# Shaping a minibinder against an Oscillibacter NTPase

The target is an NTPase from Oscillibacter, or possibly one domain of it. Its site combines a helical surface with neighboring loops, which our 76-residue binder meets with two helices.

Target sequence: MHTLVIGSNETNRAGFIDRLLTGCGPRLRLYGYRSVKETADETGNAPIYLYPASGGHRQTQDNLLGWCKNQHSTANLEAFDRNAFLIELARPDGLLVMDEIGPMESRAPRFRAAVLAAMERTTPILASVRDIEISFLETVRTHPNARCFYLTCKNGEELFPQVLAHLRAQLDGVG

Starting binder: MIILTDKELQELIEAMKPYDAEMQKIHDHLQGLLEKNGLSEEDFKEYAKYSKQFAKVAKKHDAIKDIYNEAVANRQ

Co-folded model of the target and the binder:
Amino acid sequence: MHTLVIGSNETNRAGFIDRLLTGCGPRLRLYGYRSVKETADETGNAPIYLYPASGGHRQTQDNLLGWCKNQHSTANLEAFDRNAFLIELARPDGLLVMDEIGPMESRAPRFRAAVLAAMERTTPILASVRDIEISFLETVRTHPNARCFYLTCKNGEELFPQVLAHLRAQLDGVG
Amino acid sequence: MIILTDKELQELIEAMKPYDAEMQKIHDHLQGLLEKNGLSEEDFKEYAKYSKQFAKVAKKHDAIKDIYNEAVANRQ
């Protein structure tokens, strides 16, 4: 079953995912993506870039997802769809990382379709999913192949060994 | 209930290898395409073509993997 870490904006799901990936070891092949809000400019606008989970931090117009200012995000939905290949081409010899699946991703039609198609496949998934009541996100969290772990600001140390054990069990057939 | 010998499990692994190899070729081709500076409409059309082929190969791989996974689960 795929590993979904569910939480709000206030939880450090990206840091939790980092710890999980470290716990899986350095030889694990990674597919998918991680979205990063970079440092804000002089006007307070922070660009959001999508990076391959395999590595690399090249910043181009093709992977600029949008901007965030004062907790308000604008999205370039075409950029999400242009990067759907990171999900679509995930091979079963590794782990598909999707950090994050949230409100912006729910509005990008090709990206959404790639997420749902990946959840039907045998390639193991580690995903960070927002806890917001949006129809697409509810579909992801209730997917038959999903195992959900609910991260709060208080339970990370208690939850981590449970999630890591589940994730490692899913990766047993990968190596 | 599917119960397989170690030899039969290894035969399933070997049967998946051609599909793994094809998926790797498609992945590497498209990764090379997408590392270009600036993508044209032709580039996106080529991507759409090969991503459909990738999905088709992935389905064949997964059909074998499902049998493998059930057999492993039955062996405890």

Every structure and every verdict on binding here comes from computation, not measurement. Each round tests a variant of the best design so far, the parent sequence.

## Round 1: L34Y

L34, in binder helix 1, rests against target F85. Would L34Y make the binder better?

Result: Probably not; it looks unchanged, and the parent stays. Tyrosine keeps F85 and adds target P52, L86 and a backbone hydrogen bond with R58, to no evident benefit.

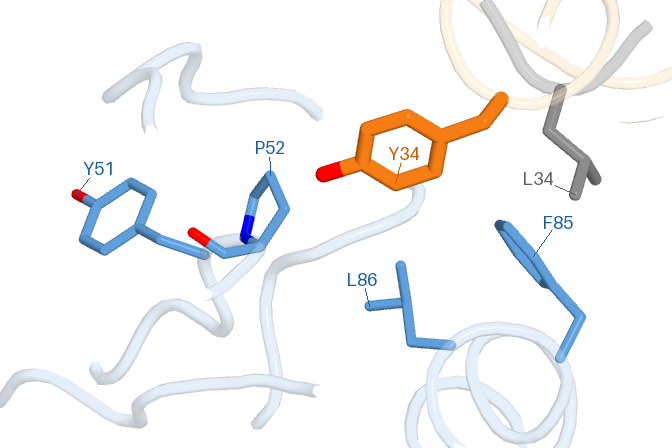
L34Y, with the old side chain gray, the new one orange, and target Y51, P52, F85 and L86 blue. Throughout, dashed lines are the polar contacts of just the one model drawn; the discussion ignores those that don't recur across predictions.

## Round 2: A55G

A55, in binder helix 2, grazes target R121. Is A55G better, worse or a tie?

Result: Worse, by prediction, and it is dropped. The variant cannot be placed reliably; flexible glycine may destabilize the helix.

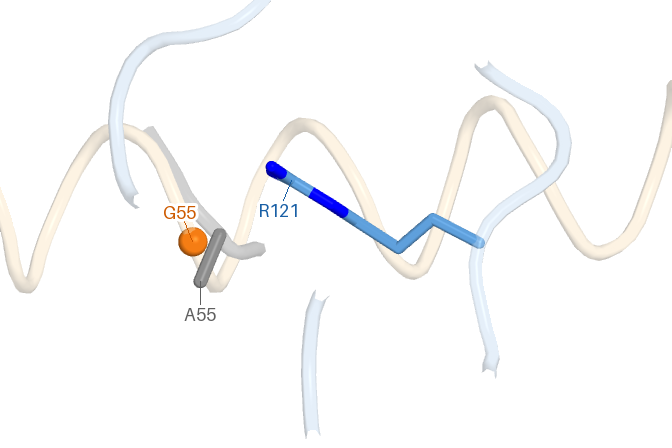
A55G beside target R121.

## Round 3: Q24E

Q24, in binder helix 1, lies against target R91. Does Q24E bring stronger binding than the parent's?

Result: Yes, stronger binding is predicted, and Q24E is kept. Glutamate still touches R91, and its negative charge probably complements the arginine.

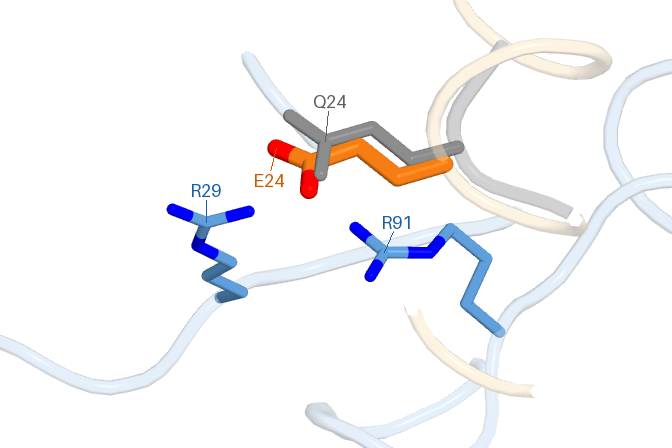
Q24E with target R29 and R91.

## Round 4: M23K and L34T

In binder helix 1, M23 touches target P92, and L34 target F85. Do M23K and L34T together improve binding?

Result: No, predicted binding is far worse, and both are dropped. No dependable pose emerges. Both replacements plausibly sacrifice hydrophobic packing, but their effects cannot be separated.

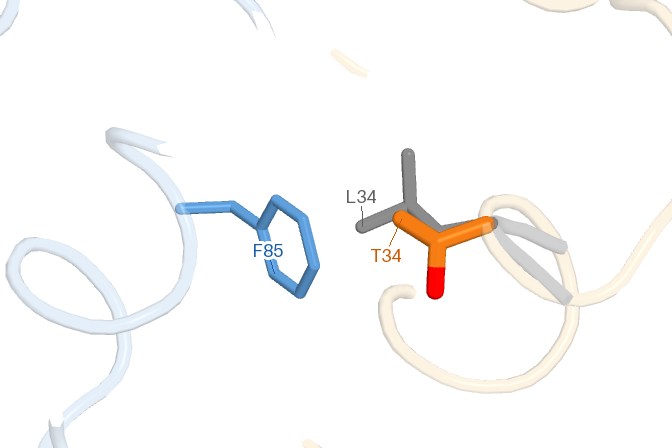
L34T near target F85, overlaid on the earlier design's pose.

## Round 5: D43F

D43, in binder helix 2, has no consistent target partner. Is D43F tolerated without loss of affinity?

Result: Yes, and predicted affinity improves greatly, so it joins the parent. Phenylalanine meets target F85, probably extending a hydrophobic patch. Binder L39 also gains target D62 and F85, while the binder's own D62 forms a salt bridge with target R121.

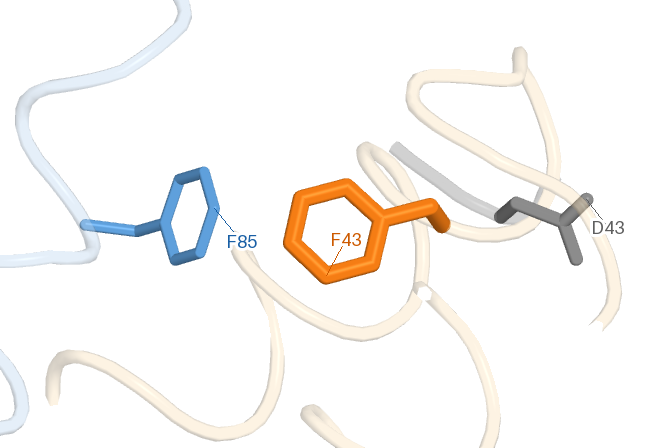
D43F near target F85, with the old binder overlaid on the new pose.

## Round 6: H27W

H27, in binder helix 1, touches target Y31, L89 and R91. Would H27W be an improvement?

Result: Probably not; it looks equivalent, so histidine stays. Tryptophan meets the same partners, suggesting that either ring serves.

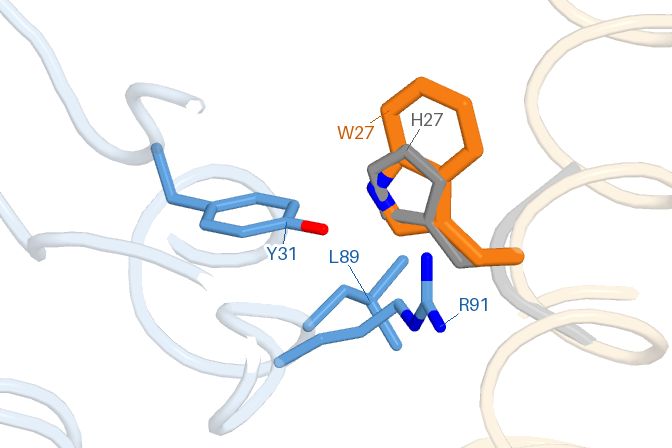
H27W with target Y31, L89 and R91.

## Round 7: F54H

F54, in binder helix 2, sits against target L89 and R91. How should we label F54H: better, worse or tied?

Result: Far worse in the prediction, so phenylalanine stays. The pose is uncertain, but a smaller, polar ring probably suits the hydrophobic L89 poorly.

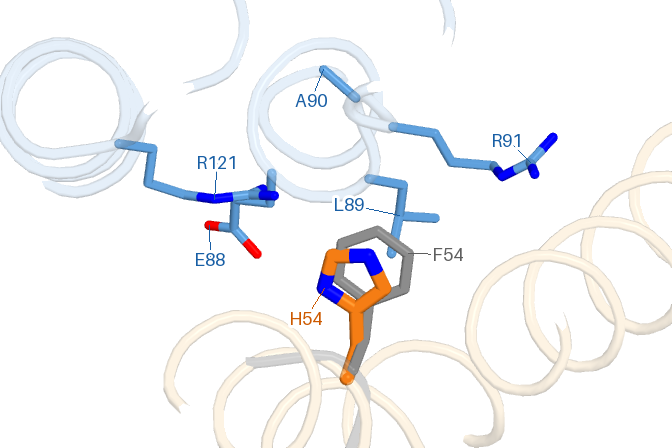
F54H overlaid on the earlier design's pose, with target E88, L89, A90, R91 and R121.

## Round 8: D66R

D66, in binder helix 2, just brushes target T122. Does D66R strengthen binding?

Result: Yes, modelled binding strengthens, and D66R carries forward. Arginine contacts T122 and hydrogen-bonds to the target's E120 backbone. That longer reach apparently outweighs losing the salt bridge between binder D62 and target R121.

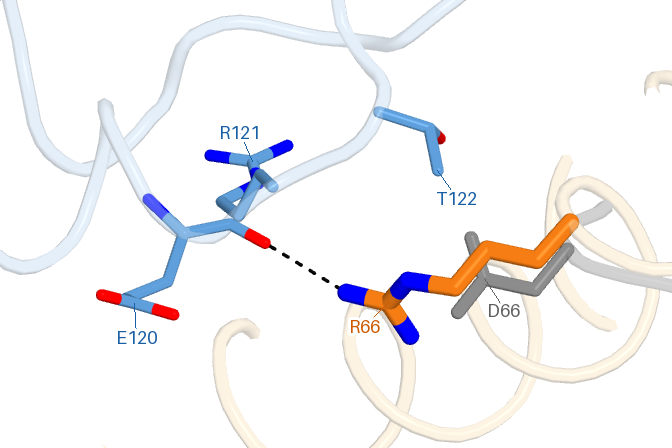
D66R with target E120, R121 and T122.

## Round 9: F44Y

F44, in binder helix 2, leans on target R82. Does F44Y help it bind?

Result: No, predicted binding stays about the same, and the parent stands. Tyrosine keeps the contact and hydrogen-bonds to the R82 backbone, perhaps merely replacing a bond to water.

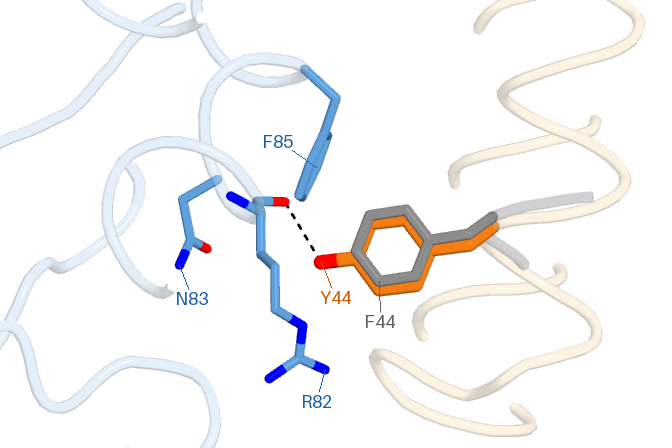
F44Y with target R82, N83 and F85.

## Round 10: F54L

Binder F54 now covers target E88, L89, A90 and R91. Can F54L be made without losing affinity?

Result: No, predicted affinity falls sharply, and F54 remains. Leucine only skims L89, and binder Y47 loses its hydrogen bond to target R110 while gaining packing against E88. Hydrophobicity alone seems insufficient without the broad ring.

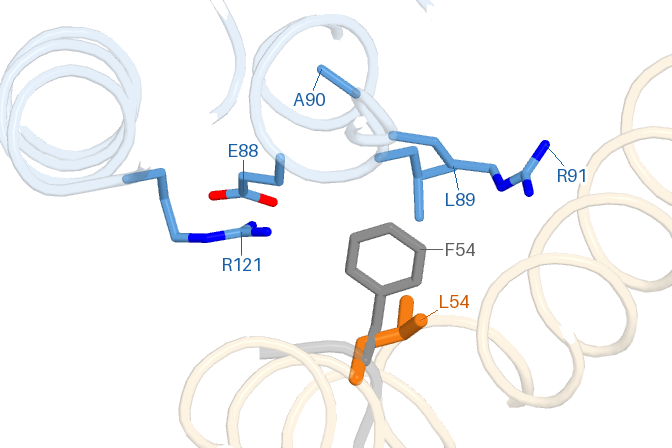
F54L with target E88, L89, A90, R91 and R121.

## Round 11: D20E and L34Y

In binder helix 1, D20 grazes target R91 and P92, while L34 meets target F85. Would D20E with L34Y make a better binder?

Result: Probably, yes, and both are kept. E20 only brushes P92, and Y34 keeps F85. Binder E24 gains a salt bridge with R91, and binder L39 gains contact with target R82 and a backbone hydrogen bond with target D62. The benefit may be indirect; L34Y tied in an earlier parent, and D20E is untested alone.

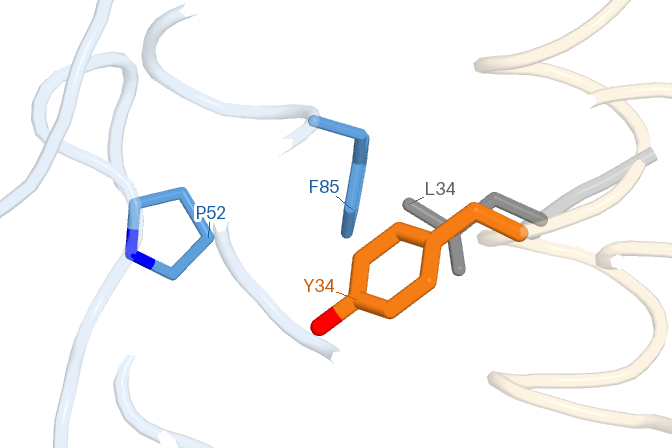
L34Y with target P52 and F85.

## Round 12: F44M and H61Y

In binder helix 2, F44 touches target R82, and H61 target P92. Is F44M with H61Y better, worse or a tie?

Result: A predicted tie, so neither is kept. Both retain their partners, suggesting tolerant positions. Added contacts elsewhere, including a salt bridge from binder D62 to target R121, bring no net gain.

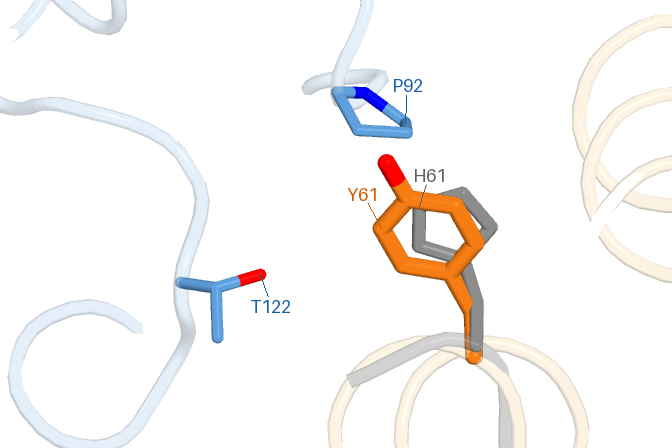
H61Y with target P92 and T122.

## Round 13: L39E

L39, in the binder's loop, nestles against target D62, R82 and F85, with a backbone hydrogen bond to that aspartate. Does L39E bring tighter binding?

Result: No, computed binding weakens greatly, and leucine stays. Glutamate gains a salt bridge with R82 and a hydrogen bond to target N83, but loses F85 and approaches the negative target D62. Repulsion and lost packing probably dominate.

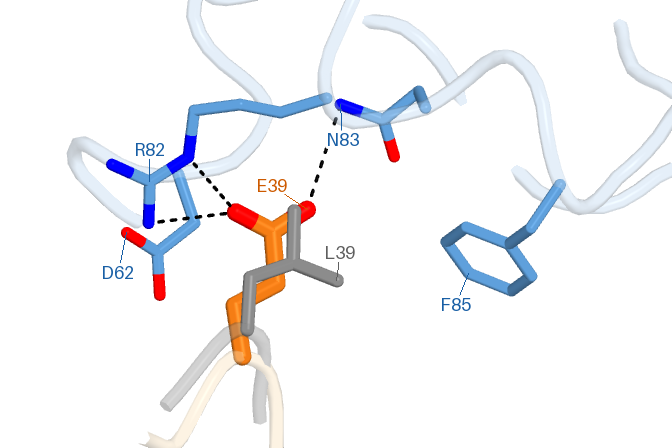
L39E with target D62, R82, N83 and F85.

## Round 14: F44Y and D62H

Binder F44 touches target R82; binder D62, in helix 2, touches target R121 and hydrogen-bonds to T122. Do F44Y and D62H raise affinity?

Result: No, predicted affinity drops, and both are discarded. Y44 again bonds to the R82 backbone. H62 bonds to the target backbone at E120 and T122, while binder R66 loses its E120 bond. Since F44Y tied earlier, histidine competing with R66 is a plausible cause.

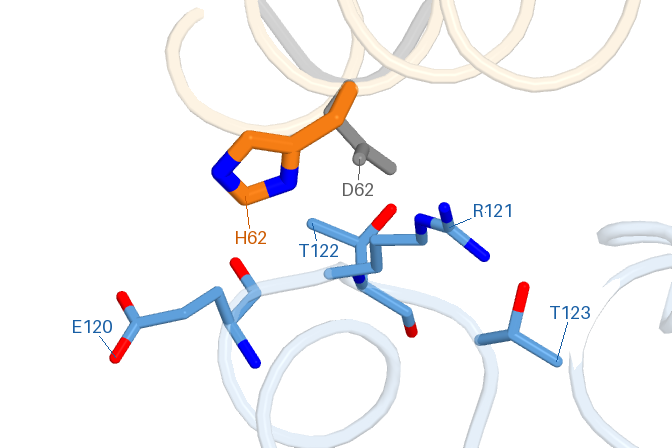
D62H with target E120, R121, T122 and T123.

## Round 15: H27L and A63K

Binder H27 meets target Y31, L89 and R91; A63, in binder helix 2, lacks a steady partner. Are H27L and A63K tolerated together?

Result: No, much predicted affinity is lost, and the parent stands. Leucine keeps L89 and R91 but loses Y31, while lysine finds no lasting contact. The missing ring may matter, though A63K could also contribute.

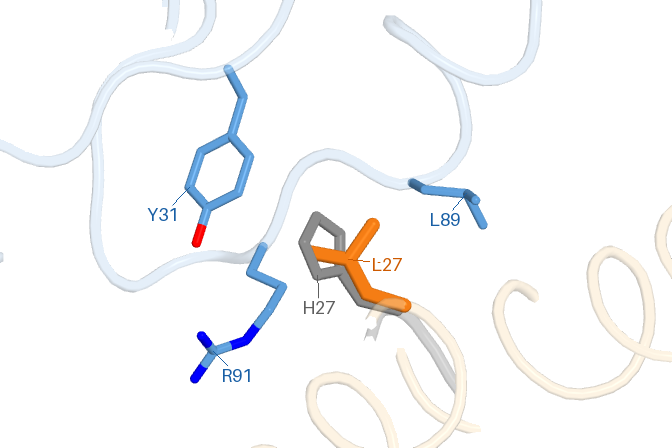
H27L with target Y31, L89 and R91.

## Round 16: F44E and D62T

Binder F44 rests on target R82, and binder D62 engages target R121 and T122. Would F44E with D62T improve the binder?

Result: Probably not; it looks unchanged, and neither is adopted. E44 forms a salt bridge with R82, while T62 keeps R121 but loses T122. Binder A58 gains R121, and binder R66 a salt bridge with target E120, so gains may offset losses.

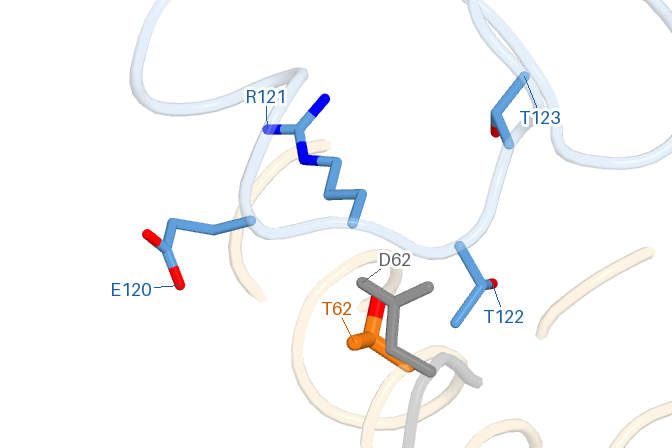
D62T with target E120, R121, T122 and T123.

## What the target wants

The best design, from round 11, carries D20E, Q24E, L34Y, D43F and D66R, and is predicted to bind far better than the start.

Final binder: MIILTDKELQELIEAMKPYEAEMEKIHDHLQGLYEKNGLSEEFFKEYAKYSKQFAKVAKKHDAIKRIYNEAVANRQ

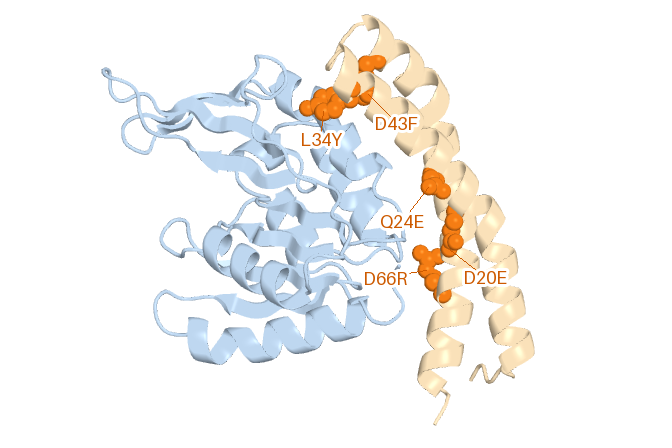
The final complex, with target pale blue, binder pale orange, and side chains that differ from the start as orange spheres.

The predictions favor hydrophobic and aromatic cover over the target's helical surface. Binder Y34, L39, F43 and Y47 gather around target F85, while binder H27, L30 and F54 cover target L89. Phenylalanine is preferred at 43 and 54, and probably a ring at 27.

Around that core, they favor glutamate at binder position 24, facing target R91, and arginine at 66, reaching the target's E120 backbone. Binder position 44 appears permissive, and extra contacts alone promise no gain.

They disfavor glutamate at binder position 39, histidine or leucine at 54, and glycine at 55. Paired replacements also cast doubt on M23K with L34T, H27L with A63K, and histidine at binder position 62.